Interviewer: What chemical problem does this site pose for a binder?

Designer: The target is a DUF1311 domain-containing protein from Pseudomonas, and the site is a largely helical surface where greasy side chains lie among amides and charges. A nanobody has to cover the former without stranding the latter away from water. Every structure and change in binding here comes from a computational model, with nothing measured.

Interviewer: The target sequence is: MMALSGFTNERIPIVYRKASLILCLSCLPFLSQAADYDIKKYCAKVSESVGGSAQIELGCRDLEADAKAEIPAKNASPKILKYCDQVAKSVGGSYQILGGCIDQELEAQAQLDK

The starting nanobody is: QVQLQESGGGSVQAGGSLKLSCAASGRLFSKLPLGWFRQAPGQDREFVATISSNGRAFYADSVKGRFTISRDNAKNTGYLQMNSLKPEDTAVYYCAALFGAFFTDNDELGYWGQGTQVTVSS

The two are predicted to dock like this:
Amino acid sequence: MMALSGFTNERIPIVYRKASLILCLSCLPFLSQAADYDIKKYCAKVSESVGGSAQIELGCRDLEADAKAEIPAKNASPKILKYCDQVAKSVGGSYQILGGCIDQELEAQAQLDK
Amino acid sequence: QVQLQESGGGSVQAGGSLKLSCAASGRLFSKLPLGWFRQAPGQDREFVATISSNGRAFYADSVKGRFTISRDNAKNTGYLQMNSLKPEDTAVYYCAALFGAFFTDNDELGYWGQGTQVTVSS
């Protein structure tokens, strides 16, 4: 598997064209919301990446649930939420990735405000 | 941005111990999970251990009981204590500060170090 062959000390390029919003035109507001990541699917993918591990998969689900619960308290702006939703969706939708992205954006904004 | 630099690698005999360090720059280190991964020549990079920002640790089955991941957020440093080393532990070891405690495939959402060589001779 060549999963890590392109890895370097770089951020993953997050710039992509508008996500495929044509899946459901009557659902456009939901496509723009960071709402309903599939924790089970994401953590199954995580487990597969380490050779199939029940302890890793269960741990992943616990951490995803914790991250999901913590998102509202971060008080991220709609702009940050929209950006970080795109980042989280780039890996299939993960609340840990969403939360980490939000924390990074909030820290950067605090630095800009100083 | 977070920049990471591993240290502490080297050559040891089987049964020996090494402690790897991962020195980080940036204020976000304490908010991000830290992971250790390894790669032997001609093989895919393999998960070794991860520790969440609040200290919850997870290990690959192949290292559980022998390796201990830890972090000192005040020093912006992570560690991997490796005991009872085996020849099959020979690899380049990478630390990473990740947005999530686990990482999949080519999605490298986070920051990675350059790696440090660990060689275990029989």

Numbering runs sequentially along each chain, without an antibody scheme, and the baseline is the best design so far. What happens with F58M in the binder's CDR2 and F102W in its CDR3?

Designer: The calculation strongly disfavors the pair. Binder F58 lies against target G59 and L63, while binder F102 covers those along with target V46, I56 and C60. The variant has no reliable placement. A flexible methionine and a bulkier ring may both fit this patch poorly, but their effects can't be separated.

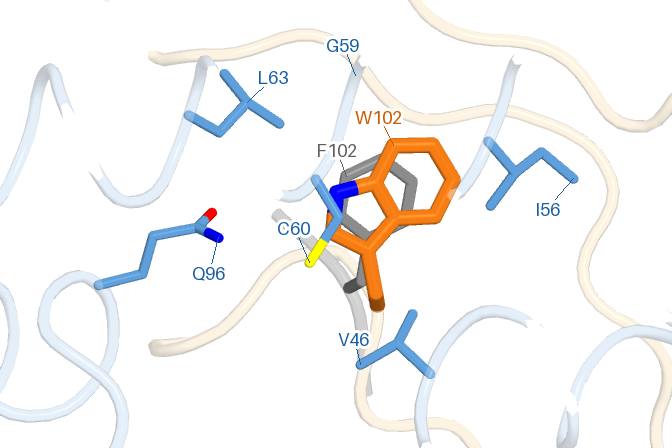
F102W near target V46, I56, C60 and L63, with the old side chain gray, the new one orange and target residues blue. Only one of the repeated predictions is pictured each time, with dashes for its possible hydrogen bonds; a bond that most other predictions lack is treated as absent in the text.

Interviewer: How about T104L, in CDR3?

Designer: It is predicted to be helpful and joins the baseline. The threonine touches target V46, and leucine extends to target Y42 and K45 as well. Its longer hydrocarbon chain plausibly covers more surface, although binder D107 loses contact with target V91.

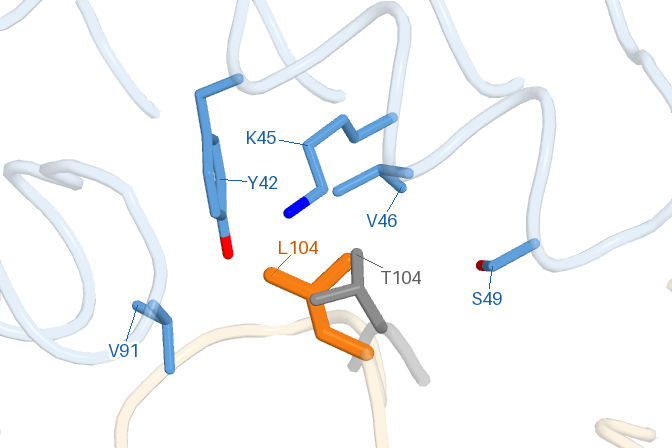
T104L with target Y42, K45, V46, S49 and V91.

Interviewer: And S52T in CDR2 with F103Y in CDR3?

Designer: This variant is superior by the score, so both edits carry forward. Binder S52 only grazes target L63, whereas threonine, with its extra methyl group, rests against it. Either ring at binder 103 just brushes target S49. The visible gain is at 52, but neither edit is isolated.

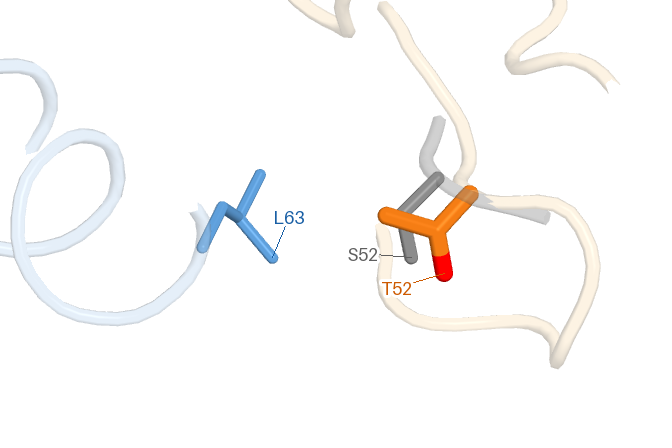
S52T beside target L63.

Interviewer: What do G100N and Y111F do in CDR3?

Designer: Together they are predicted to be very harmful. Binder G100 skims target Q96 and I97; asparagine presses against them and hydrogen-bonds to target Y42 and S94. But phenylalanine lacks the hydroxyl of binder Y111, and the hydrogen bond to target Q104 disappears. The pose shifts, parting binder K31 from target D103 and binder L104 from target Y42. New hydrogen bonds don't guarantee a better interface.

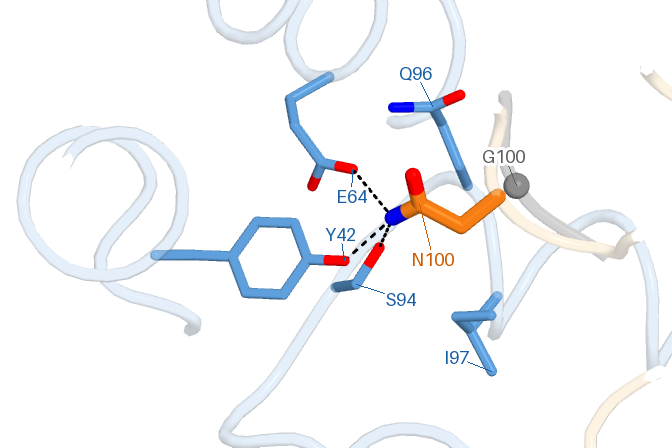
G100N among target Y42, S94, Q96 and I97.

Interviewer: What about A101H and Y111L, in the same loop?

Designer: They are heavily disfavored by the calculation. In the baseline, the backbone of binder A101 hydrogen-bonds to target Q96, and binder Y111 bonds to target Q104. No convincing pose emerges for the variant. Histidine might crowd the backbone contact, and leucine has no polar group to offer, so either could contribute.

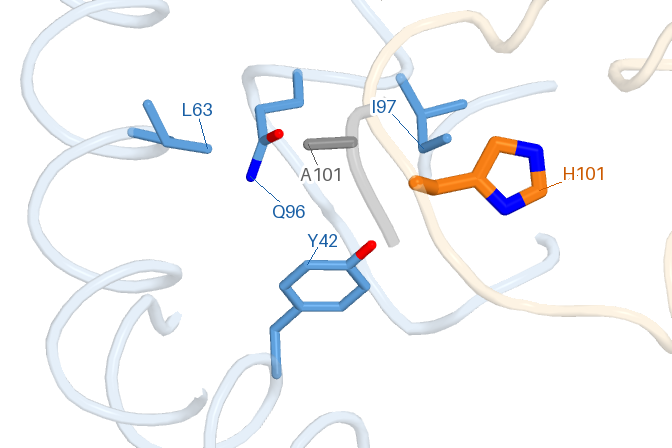
A101H overlaid on the earlier pose, near target Y42, L63, Q96 and I97.

Interviewer: Suppose CDR3 takes F102N and L109F.

Designer: By the score, that is far inferior. Binder F102 sits on target V46, I56, C60 and L63, and binder L109 on target V91 and I97. The model cannot place the variant with confidence. One hydrophobic patch is offered a small amide and the other a larger ring, and the blame can't be divided.

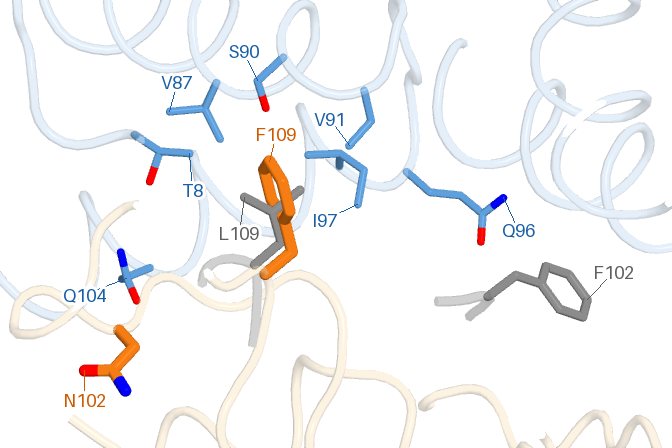
L109F and F102N overlaid on the earlier pose, with target V87, V91, Q96 and I97.

Interviewer: And L109I alone?

Designer: The calculation disfavors it. Isoleucine keeps target I97 but trades target V91 for V87, while binder L28 and K31 come away from target D103. The two side chains are equally large and similarly greasy, so the position of the branch seems to matter.

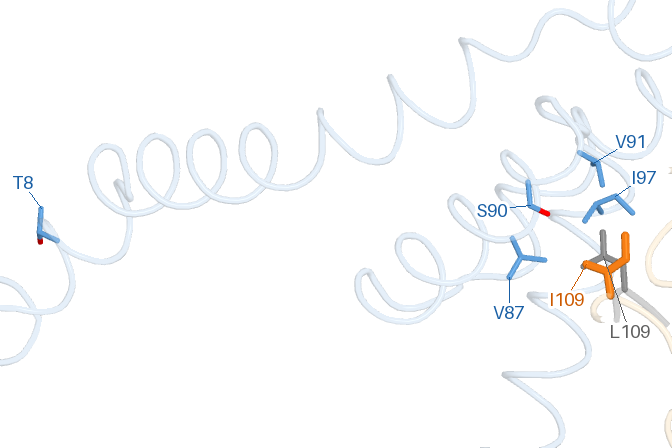
L109I near target V87, S90, V91 and I97.

Interviewer: How does F102V fare?

Designer: It is predicted to do great harm. The phenylalanine spans target V46, I56, C60 and L63, but valine holds no lasting contact, and binder L28 also leaves target D103. Valine is hydrophobic, yet probably too short to reach across this patch.

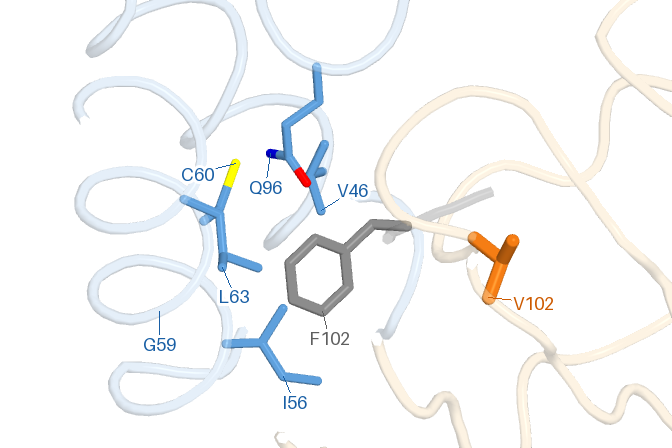
F102V with target V46, I56, G59, C60 and L63.

Interviewer: What follows from F102Q with Y111P?

Designer: A far inferior variant by the score, with no dependable pose. Glutamine puts a polar amide where the binder's ring covers the patch around target I56. Proline can't reproduce the tyrosine's bond to target Q104, and it constrains the backbone. Either is a plausible cause.

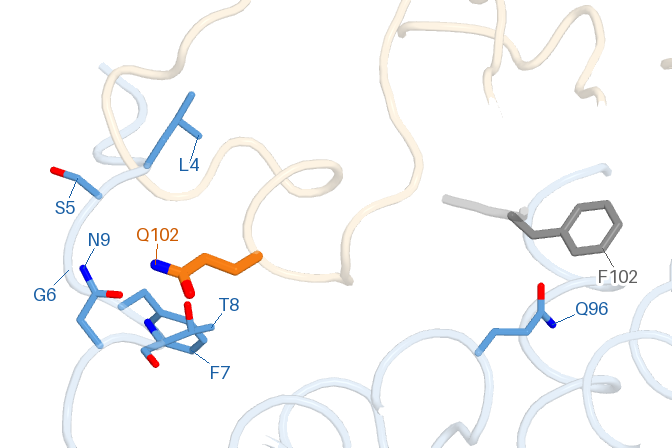
F102Q overlaid on the earlier pose, near target F7, T8 and Q96.

Interviewer: And F102I?

Designer: The calculation disfavors it sharply. Isoleucine retains target C60 and L63, adds G59 and makes a backbone hydrogen bond to Q96, but gives up V46 and I56. Binder Y103, L104 and N106 gain contacts, while binder L28 and K31 lose target D103. I infer that a branched chain can't stand in for the broad, flat ring.

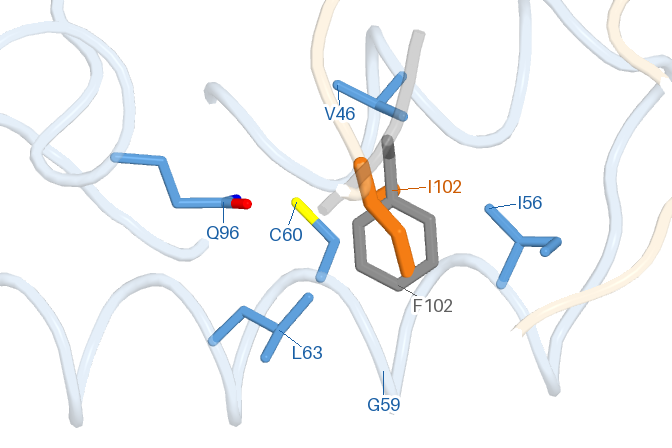
F102I with target V46, I56, G59, C60, L63 and Q96.

Interviewer: In CDR1, what about R27H and L28F?

Designer: The pair is predicted to be harmful. Binder R27 forms a salt bridge with target E107, whereas histidine, shorter and mostly neutral, finds no stable partner. Phenylalanine at binder 28 keeps target Q104 but swaps D103 for E107, and binder K31 loses target D103 too. The missing charge pair is a reasonable suspect, though unproven.

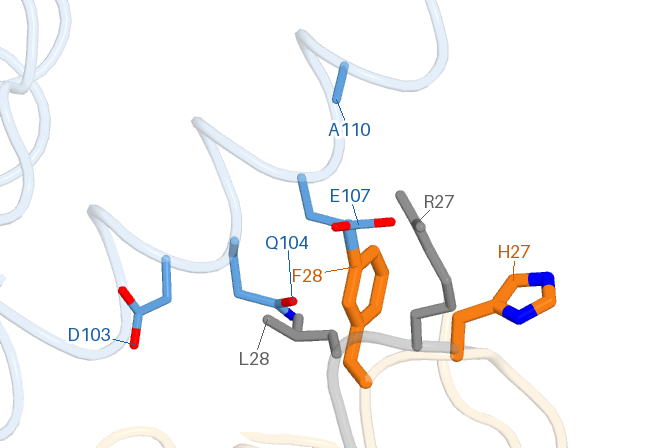
L28F and R27H near target D103, Q104 and E107.

Interviewer: Back in CDR3, how do L104E and E108L turn out?

Designer: They are much inferior by the score. Binder L104 lies on target Y42, K45 and V46, while binder E108 has no consistent contact. The variant's position is uncertain. Burying a carboxylate by the valine could be costly despite the nearby lysine, but the edit at 108 may matter too.

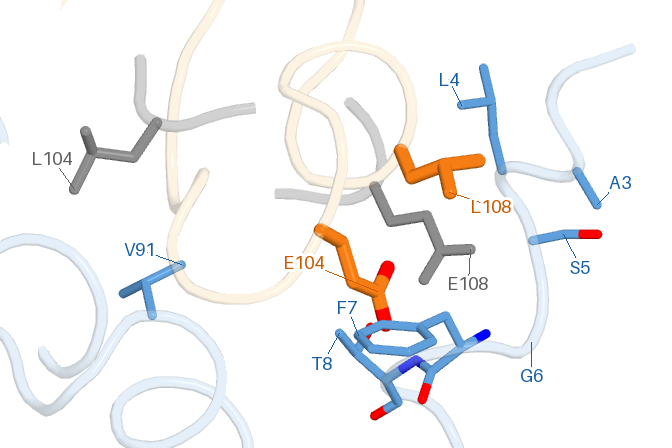
L104E and E108L overlaid on the earlier pose, with target F7, T8 and V91.

Interviewer: What does Y59F do in CDR2?

Designer: It is predicted to be harmless but no real gain, so the baseline stands. Binder Y59 hydrogen-bonds to target Q55 through the backbone; the phenylalanine variant only grazes target I56. Neither that bond nor the hydroxyl appears essential.

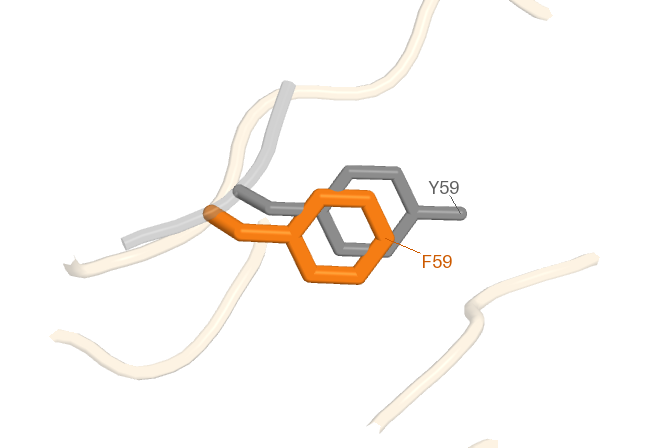
Y59F, with no target residue near enough to draw.

Interviewer: And G100S with F102Y, in CDR3?

Designer: The calculation is strongly against them. Serine hydrogen-bonds to target Y42 and settles on Q96 and I97, which glycine only skims. Tyrosine keeps the phenylalanine's partners and adds target G59. Yet the pose moves: binder R56 gains a salt bridge to target D66, and binder L104 loses target K45 and V46. Both variants that replace binder G100 shift the pose, hinting that there is little room there, though each carries another edit.

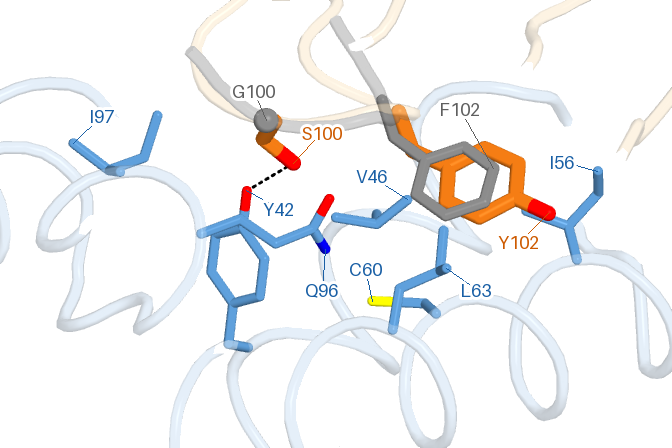
F102Y and G100S among target Y42, V46, I56, L63, Q96 and I97.

Interviewer: What about L32W in CDR1 with E108V in CDR3?

Designer: That variant is inferior by the score. Binder L32 hardly reaches target G100, while tryptophan lies on it and on target Q104. Binder 108 stays unengaged. The pose shifts, giving binder F102, Y103 and Y111 new contacts but pulling binder K31, F47 and L109 off target D103, V50 and I97, respectively. The large ring may be displacing the binder, though it isn't tested alone.

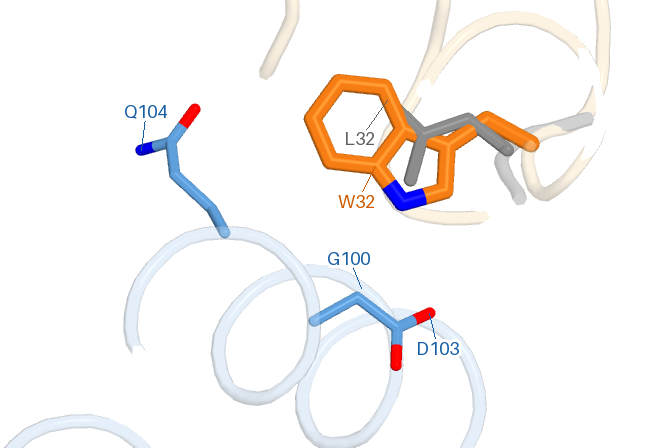
L32W beside target G100, D103 and Q104.

Interviewer: How do F99H and L104I fare in CDR3?

Designer: The prediction is that they are harmful. Binder F99 covers target I97, G100, C101 and Q104; histidine keeps only Q104, with a hydrogen bond. Isoleucine retains the leucine's partners and adds target V91. Binder R27 picks up target Q111, while binder L28 and K31 lose target D103. The reduced cover at 99 looks the likelier cause, but that is an inference.

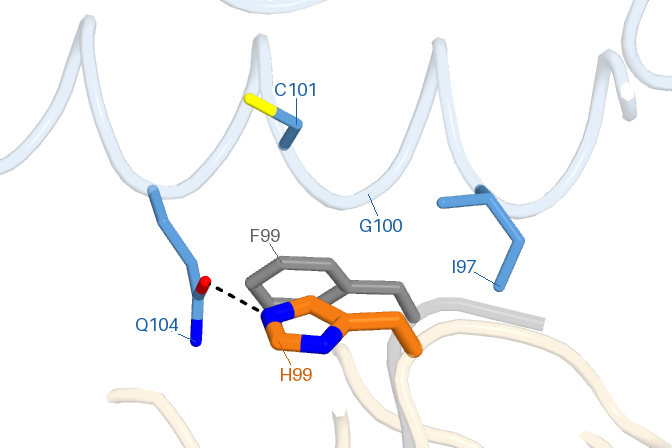
F99H with target I97, G100, C101 and Q104.

Interviewer: And L109E?

Designer: It is predicted to be severely harmful. The leucine's contacts with target V91 and I97 give way to a complex the model cannot settle. Those side chains offer a carboxylate nothing in return for shedding its water, which probably explains the result.

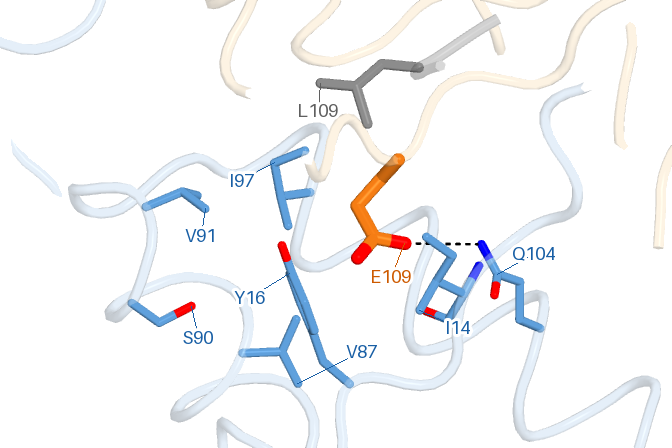
L109E overlaid on the earlier pose, near target V87, S90, V91 and I97.

Interviewer: What happens with L104H?

Designer: The calculation favors it, and it enters the baseline. Histidine gives up the leucine's contacts with target Y42, K45 and V46 and only brushes target S49 and V50. Meanwhile, binder F102 gains target V50, and binder Y103 settles onto target V91 and I97, although binder L109 loses I97. The histidine's own contacts don't explain the gain; it may let the neighboring rings seat better.

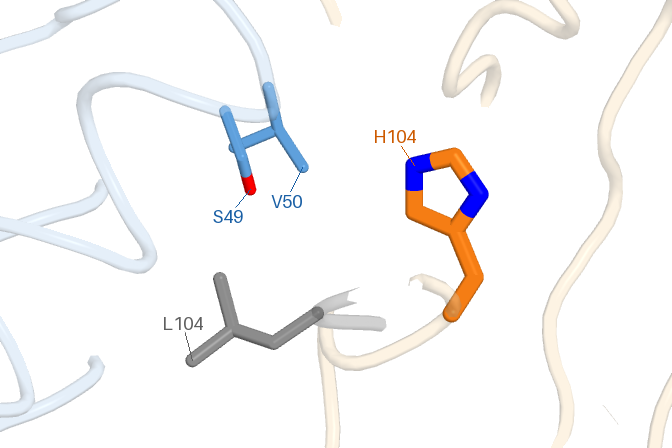
L104H near target S49 and V50, with the old binder overlaid on the new pose.

Interviewer: And Y103I?

Designer: It comes out inferior by the score. Binder Y103 now rests on target V91 and I97, but isoleucine makes no persistent contact. Binder L109 regains target I97, while binder F102 loses target V50. In this arrangement, the ring's reach seems to count.

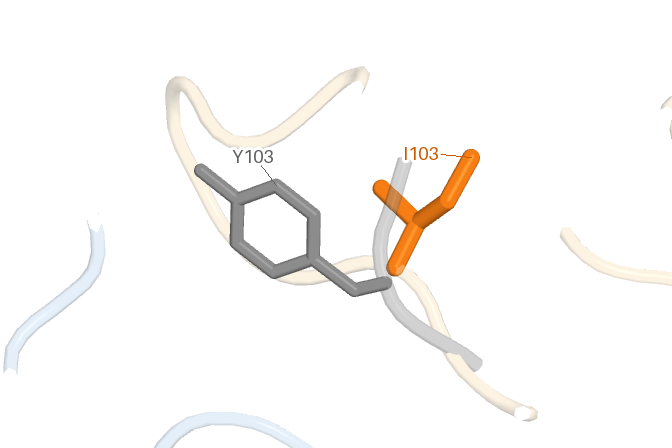
Y103I with the old binder overlaid on the new pose and no target residue close enough to draw.

Interviewer: Which design is best overall?

Designer: The one carrying S52T, F103Y and T104H, the last reached by way of leucine. It is far superior to the start by the score, and its modelled interface is confident. Its sequence is: QVQLQESGGGSVQAGGSLKLSCAASGRLFSKLPLGWFRQAPGQDREFVATITSNGRAFYADSVKGRFTISRDNAKNTGYLQMNSLKPEDTAVYYCAALFGAFYHDNDELGYWGQGTQVTVSS

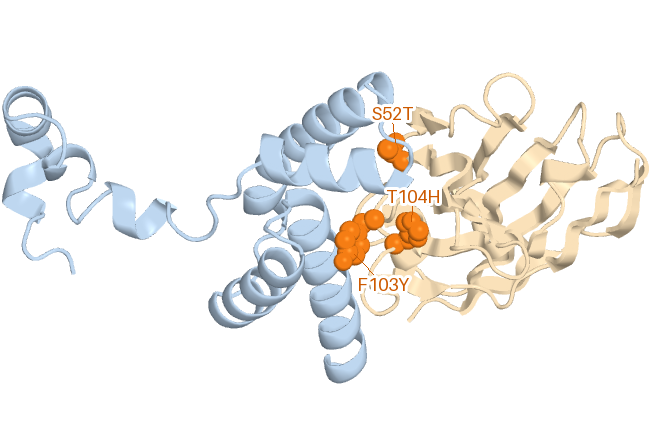
The final complex, with the target pale blue, the binder pale orange and side chains that differ from the start as orange spheres.

Interviewer: So what does this target want from a binder?

Designer: The predictions favor aromatic rings from CDR3 spread over its hydrophobic surface. Binder F102 covers target V46, V50, I56 and C60, and every variant replacing it fares far worse. Binder Y103 covers target V91 and I97, and binder F99 lies on target I97, G100, C101 and Q104. Beside them, histidine is preferred at binder 104, and leucine beats isoleucine or glutamate at 109. In CDR2, binder T52 and F58 meet target L63.

The favored design also keeps salt bridges from binder R27 to target E107 and binder R56 to target D62, plus hydrogen bonds from binder Y111 to target Q104 and the binder A101 backbone to target Q96, though none is tested alone. The predictions argue against aliphatic replacements for the rings at binder 102 and 103, negative charge at 109 and, more tentatively, added bulk at 32, 100 or 101. They reward an extra contact only when the rest of the interface stays well seated.